Scientist: The target's only tryptophan sits in a loop between helices, within the site we want a nanobody to cover. The protein is a CASPASE and TPR Repeat-Associated C-terminal domain-containing protein from Micrococcaceae.

The target sequence: MDNETTATEDRLRAMLENVRTATANTRQAMDSPGDENWVQDGESDAEYLRGIQRDTIARLEATARDIEALLAQRLDG

The starting nanobody: QLQLVESGGGLVQAGGSMRLSCAASRNLDFYIVGWHRQAPGKQRELVAKILREYANYADSVKGRFTISRDNTKNTVYLQMNSLKVEDTAVYYCAARNVLTNEDYWGQGTQVTVSS

This is the structural model for those sequences.
């Protein structure tokens, strides 16, 4: 219950919130497909965008799980 | 907030070459960056786009234009070769944040191709 331990937990929780917000924003962006400003003749933008968004979500979710595990360890101690 | 500043436009003779630059105020890893153009009385059209190492082009410019990026300078380039009078337009650099779908636009730079 010292200040350094609480500050570390606060930083981890802030990081987790940021990662969860970015994940939610990316999922919301995936639900808003197609914008003619970014589609070229005879091409769908979905392939490029979906791939990057899926990879980004996967990385963010893995980061969130790592932070959750660190928080769980500190609460047990 | 992403800021985009275009440079490199001007007057060039048909058959000539020109390189446009788009300097960004931050890293572009999560952005589609593209060049759009708008000729007088016409709708704006996407000419080329790049996301990481993947580039795509409008049919009207394939083989003549090349989009590229320099990640160390946060800059995207449009190399325009074999220019035609119909390439005359205001060229806009634009970027879309793929995590938020927010769009950012530069001020535009005029390219005029004379015969």
């Amino acid at each position: 219950m010292d200040n350094e331990t609480t500050a570390t937990e606060d930083r981890l929780r802030a990081m987790l919130e940021n990662v969860r917000t970015a994940t939610a924003n990316t999922r919301q962006a995936m639900d808003s497909p197609g914008d003619e400003n970014w589609v070229q003749d005879g091409e769908s933008d979905a392939e490029y965008l979906r791939g990057i968004q899926r990879d980004t979500i996967a990385r963010l979710e893995a980061t969130a799980r790592d932070i959750e595990a660190l928080l769980a360890q500190r609460l047990d101690g | 907030q992403l800021q985009l500043v275009e440079s490199g436009g001007g007057l060039v003779q048909a058959g000539g070459s020109m390189r446009l630059s788009c300097a960004a105020s931050r890293n572009l890893d999560f952005y589609i960056v593209g060049w759009h153009r708008q000729a007088p009385g016409k709708q704006r059209e996407l000419v080329a786009k790049i996301l990481r190492e993947y580039a795509n082009y409008a049919d009207s410019v394939k083989g003549r234009f090349t989009i590229s990026r320099d990640n160390t300078k946060n800059t995207v380039y449009l190399q325009m070769n074999s220019l035609k009078v119909e390439d005359t337009a205001v060229y806009y650099c634009a970027a879309r944040n793929v995590l938020t779908n927010e769009d950012y636009w530069g001020q535009g730079t005029q390219v005029t191709v004379s015969s």

Colleague: Every structure and change in binding I describe is computed, not measured. Numbering runs sequentially along each chain, without an antibody scheme.

Scientist: What does L99N do in the binder's CDR3?

Colleague: The starting design has no reliable pose, so L99 has no assignable contacts. With the mutation, predicted binding is much stronger, and this becomes the template, the design we build on. N99 makes a backbone-to-backbone hydrogen bond with target T26 and rests against T26 and T56. A small polar residue may suit these threonines better than leucine.

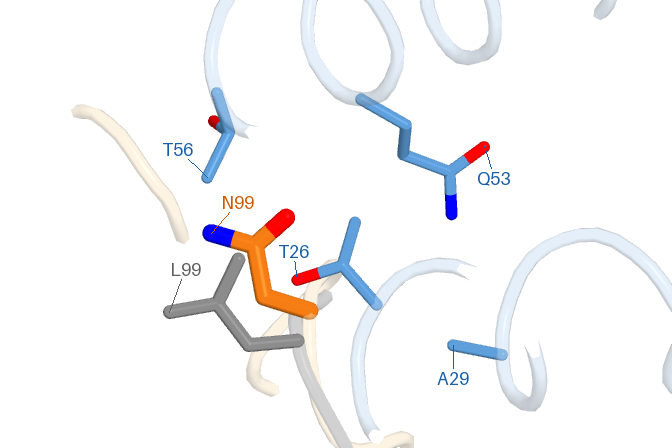
L99N beside target T26 and T56, with the old side chain gray, the new one orange and target residues blue. Throughout, dashed lines are the polar contacts of just the one model drawn; a bond that most other predictions lack is treated as absent in the text.

Scientist: And V98P/D103S, also in CDR3?

Colleague: V98 lies against target L49 and has a backbone hydrogen bond to Q53, while D103 hydrogen-bonds to target W38. Predicted affinity decreases, so the template stays. Proline keeps L49 but bonds to target S32 instead, and serine only grazes W38. Either lost bond could be responsible.

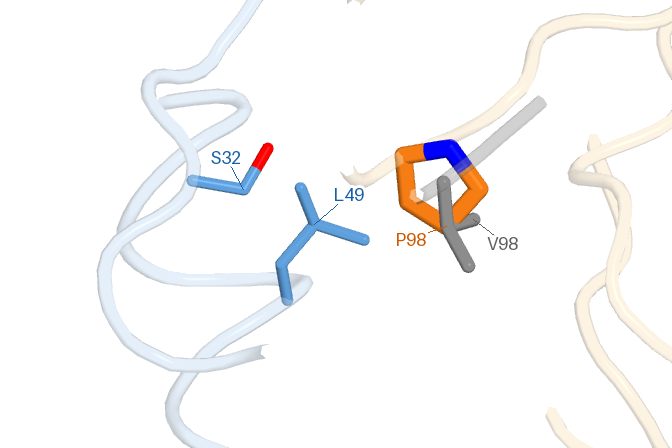
V98P near target S32 and L49, with the old binder superimposed on the new pose.

Scientist: What about K49N/Y54F in CDR2?

Colleague: K49 forms a salt bridge with target D45 and hydrogen-bonds to the W38 backbone. Y54 bonds to the backbone of target S44 and leans on D45 and Y48. The modelled interaction gets much weaker, leaving no dependable pose. Losing the salt bridge is one plausible cause.

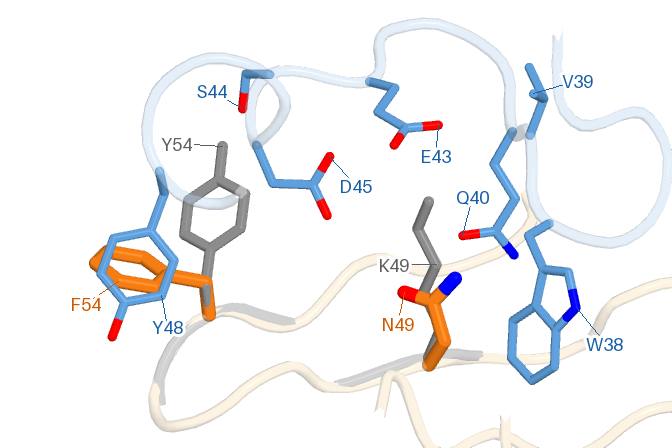
K49N/Y54F overlaid on the template's pose, near target W38, D45 and Y48.

Scientist: How does A95T/N99S fare in CDR3?

Colleague: A95 brushes target W38, and N99 contacts target T26 and T56. The pair is predicted to destabilize the complex. T95 still hardly reaches W38, while S99 hydrogen-bonds to T26 but loses T56 and the backbone pairing. Serine may seat the loop differently.

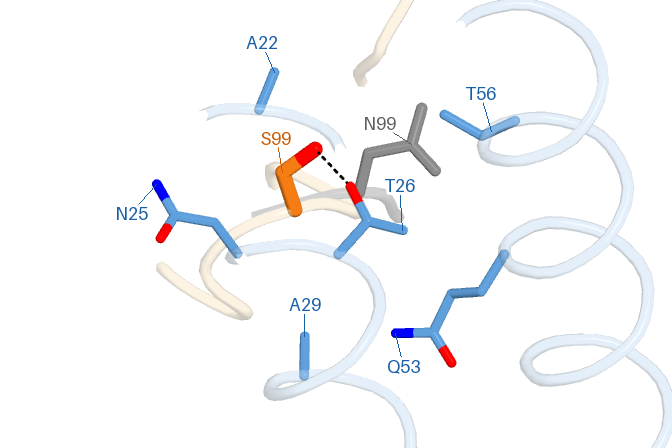
N99S with target T26 and T56.

Scientist: Suppose Y54F comes alone, removing the hydroxyl by target S44?

Colleague: Predicted binding is essentially unchanged, and the template keeps tyrosine. F54 retains only the packing against target Y48, so the hydrogen bond looks dispensable. That points to K49N as the main problem in the earlier pair.

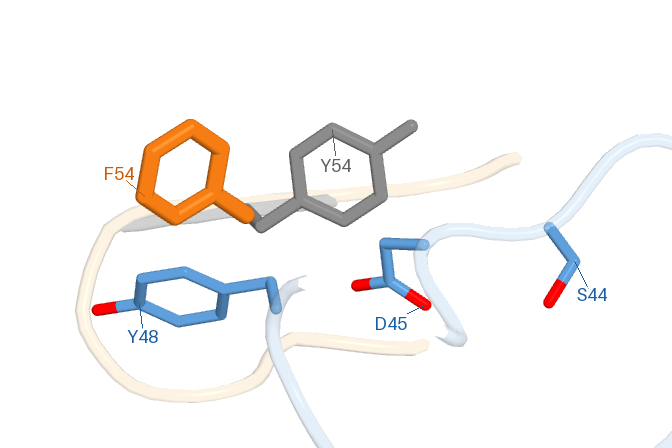
Y54F beside target S44, D45 and Y48.

Scientist: Then K49D/Y54T, replacing both of those partners of target D45?

Colleague: Predicted affinity decreases sharply, and the binder has no clear placement. Aspartate would put a negative charge near D45, probably turning attraction into repulsion, while threonine removes the ring.

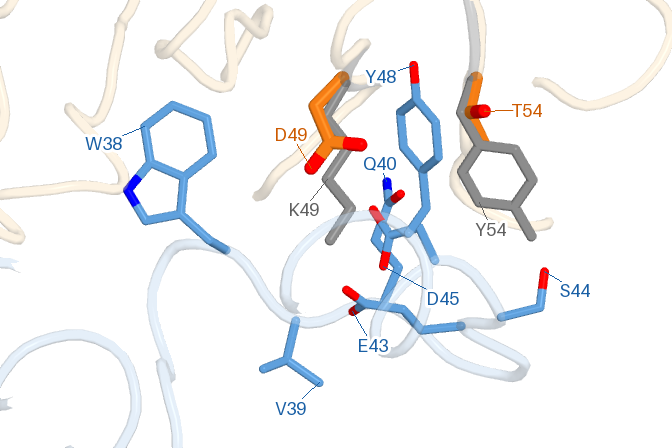
K49D/Y54T overlaid on the template's pose, near target W38, D45 and Y48.

Scientist: What does A95M do, where alanine just brushes target W38?

Colleague: The modelled interaction holds about level, and alanine stays. Methionine also scarcely meets W38, suggesting that extra length here adds little contact.

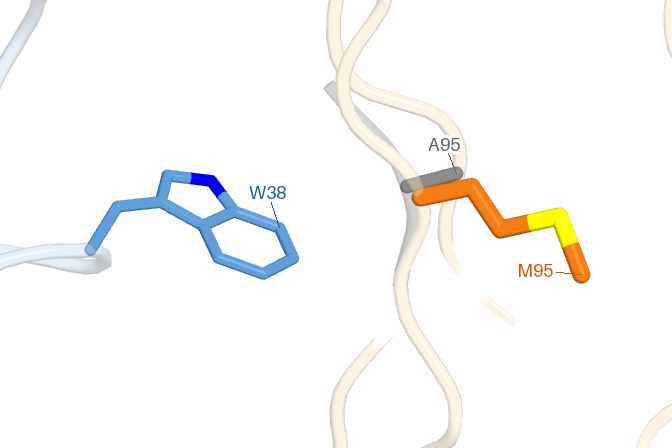
A95M next to target W38.

Scientist: And V33T/Y54A?

Colleague: V33, in CDR1, skims target W38, and Y54 contacts target S44, D45 and Y48. Predicted binding is far weaker, without a trustworthy pose. Alanine presumably cannot replace the ring's packing, though V33T may contribute.

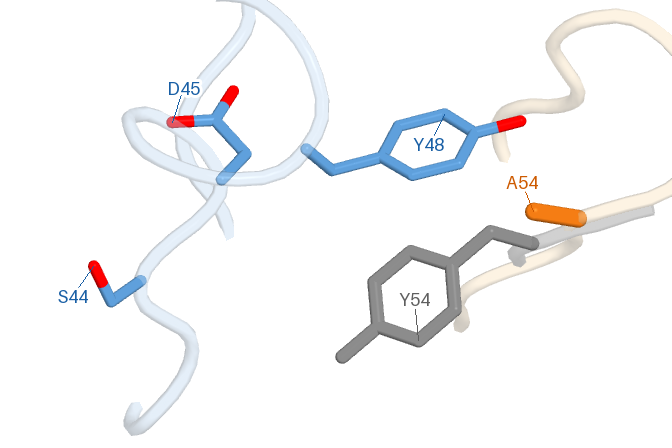
Y54A with target S44, D45 and Y48.

Scientist: What happens with V98Y/N99G?

Colleague: These CDR3 residues meet the target's helices, V98 at L49 and Q53, N99 at T26 and T56. The change is predicted to destabilize the complex greatly, and no convincing pose emerges. Tyrosine might crowd the site, or glycine might loosen the loop.

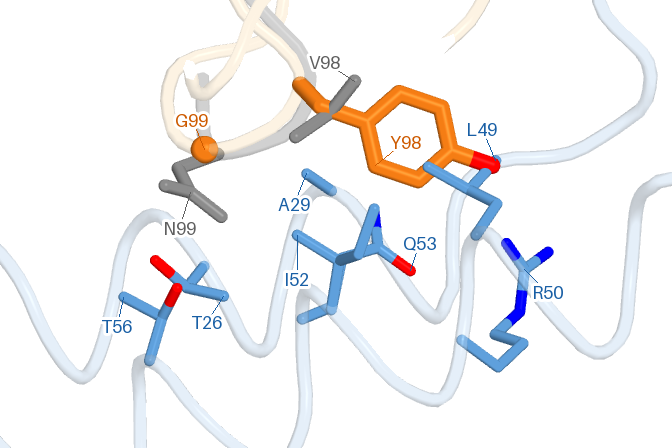
V98Y/N99G overlaid on the template's pose, near target T26, L49, Q53 and T56.

Scientist: How about A58Y/R96A?

Colleague: A58, in CDR2, has only marginal contact with target Q40. R96, in CDR3, lies against target W38 and forms a salt bridge with D35. The modelled interaction gets far weaker, and the pose becomes uncertain. I suspect the missing arginine, but cannot separate it from the added tyrosine.

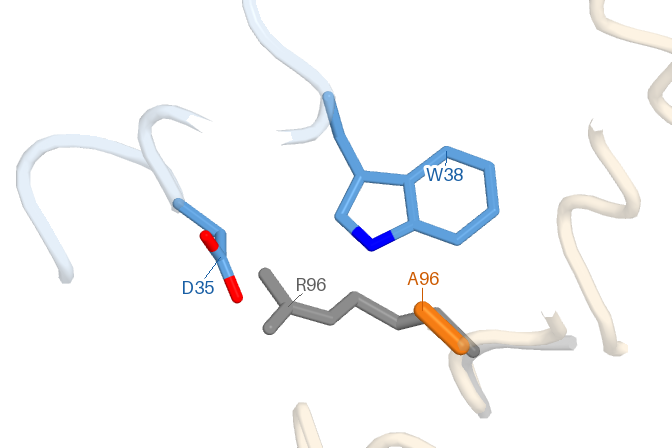
R96A beside target D35 and W38.

Scientist: And Y54T alone, replacing the ring against target D45 and Y48?

Colleague: Predicted binding is weaker. T54 makes no consistent contact with the target. Since phenylalanine is tolerated, this position seems to need enough side chain to reach Y48.

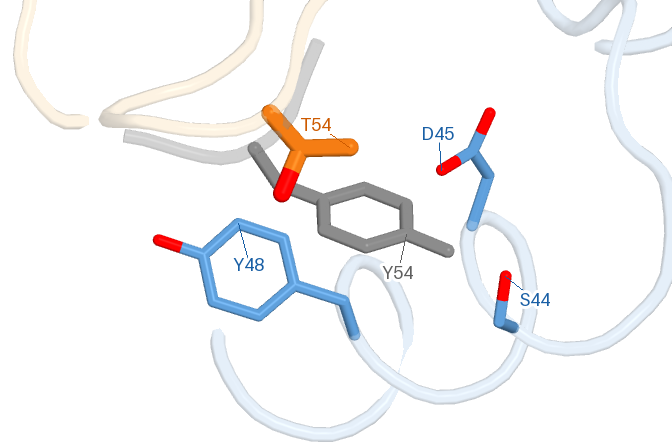
Y54T near target S44, D45 and Y48.

Scientist: What comes of L28T/V98I?

Colleague: L28, in CDR1, has no regular partner, and V98 touches target L49 and Q53. Predicted affinity increases, and both mutations join L99N in the template. I98 keeps valine's contacts and adds target I52, although binder N99 loses target T56. T28 remains off the interface. Isoleucine's extra carbon probably fills the hydrophobic patch better, but neither mutation appears alone.

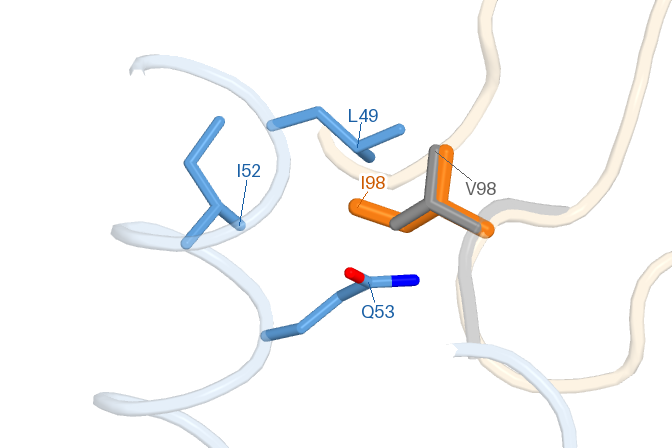
V98I with target L49, I52 and Q53.

Scientist: What about I32W in CDR1?

Colleague: I32 sits against target W38. There is little change in predicted affinity, so isoleucine stays. W32 keeps that contact and adds target D45, but the contacts don't explain why this brings no gain.

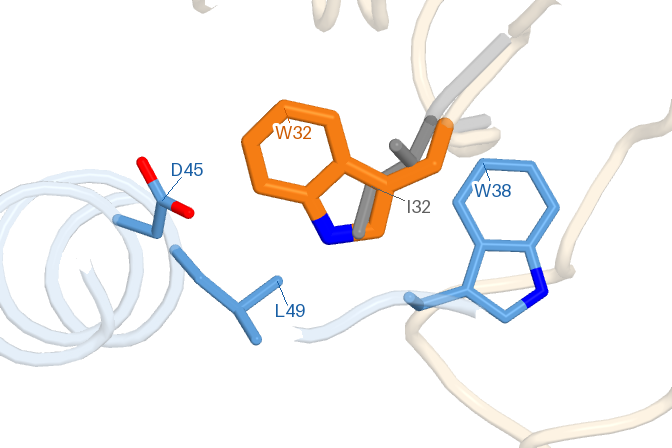
I32W near target W38, D45 and L49.

Scientist: And Y54R/N56V in CDR2?

Colleague: In this template Y54 rests on target D45 and Y48, while N56 grazes target Q40 and D45. The pair is predicted to stabilize the complex, and both are carried forward. R54 preserves the packing, hydrogen-bonds to target S44 and forms a salt bridge with D45. V56 meets target D41, and binder K49 switches its hydrogen bond to the backbone of target V39. Arginine's reach and charge plausibly suit this acidic patch, though valine may share the credit.

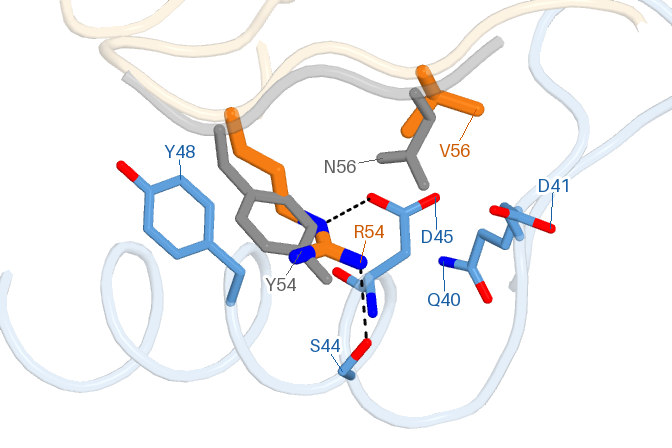
Y54R/N56V beside target D41, S44, D45 and Y48.

Scientist: What does R52L do in the same loop?

Colleague: Binder R52 leans on target I52. Predicted binding is much weaker, with no reliable pose. Leucine should suit a hydrophobic neighbor, so that contact leaves the result unexplained.

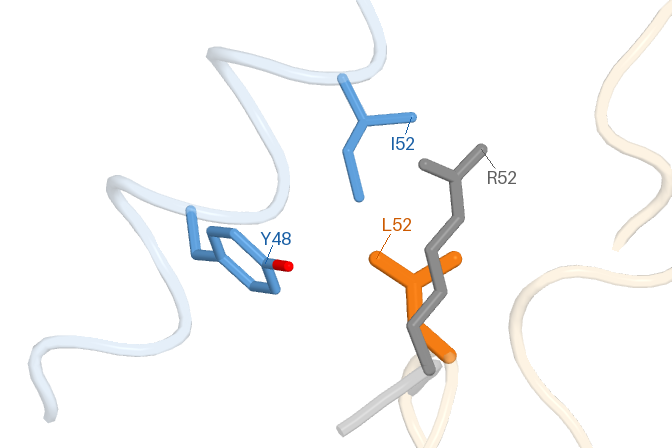
R52L near target Y48 and I52.

Scientist: And A94R in CDR3?

Colleague: A94 nestles against target W38. The modelled interaction gets weaker, so alanine stays. R94 forms salt bridges with target D35 and E36, but the pose shifts, and binder H36, K49 and R54 lose hydrogen bonds. Arginine is probably too bulky to fit beside W38 in the template's arrangement.

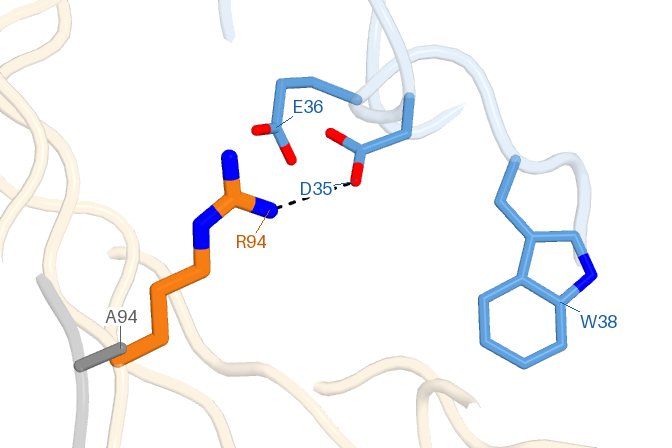
A94R with target D35, E36 and W38.

Scientist: Which design comes out best overall?

Colleague: The one carrying L28T/Y54R/N56V/V98I/L99N. Its predicted binding is far stronger than the starting design's, with moderate confidence in the interface.

Its sequence: QLQLVESGGGLVQAGGSMRLSCAASRNTDFYIVGWHRQAPGKQRELVAKILRERAVYADSVKGRFTISRDNTKNTVYLQMNSLKVEDTAVYYCAARNINTNEDYWGQGTQVTVSS

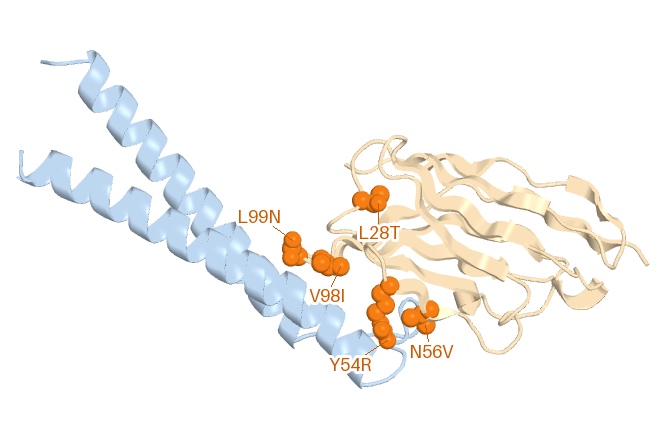
The whole final complex, with the target pale blue, the binder pale orange and side chains that differ from the start as orange spheres.

Scientist: So what does this target want from a binder?

Colleague: The predictions favor surrounding target W38 with binder I32, H36, L46, K49, A94 and R96, plus a hydrogen bond from D103. They also favor long, positive side chains facing the target's aspartates: K49 and R54 at D45, and R96 at D35. Binder position 54 should be large enough to reach target Y48.

Along the helices, they favor hydrophobic L51 and I98 over target L49 and I52, and asparagine at binder position 99 beside target T26. In the binder, they argue against removing the charge at 49, shrinking 54, or putting leucine at 52, and less certainly against alanine at 96 or proline or tyrosine at 98. They also favor keeping 94 small, since new salt bridges there do not make up for a disturbed pose.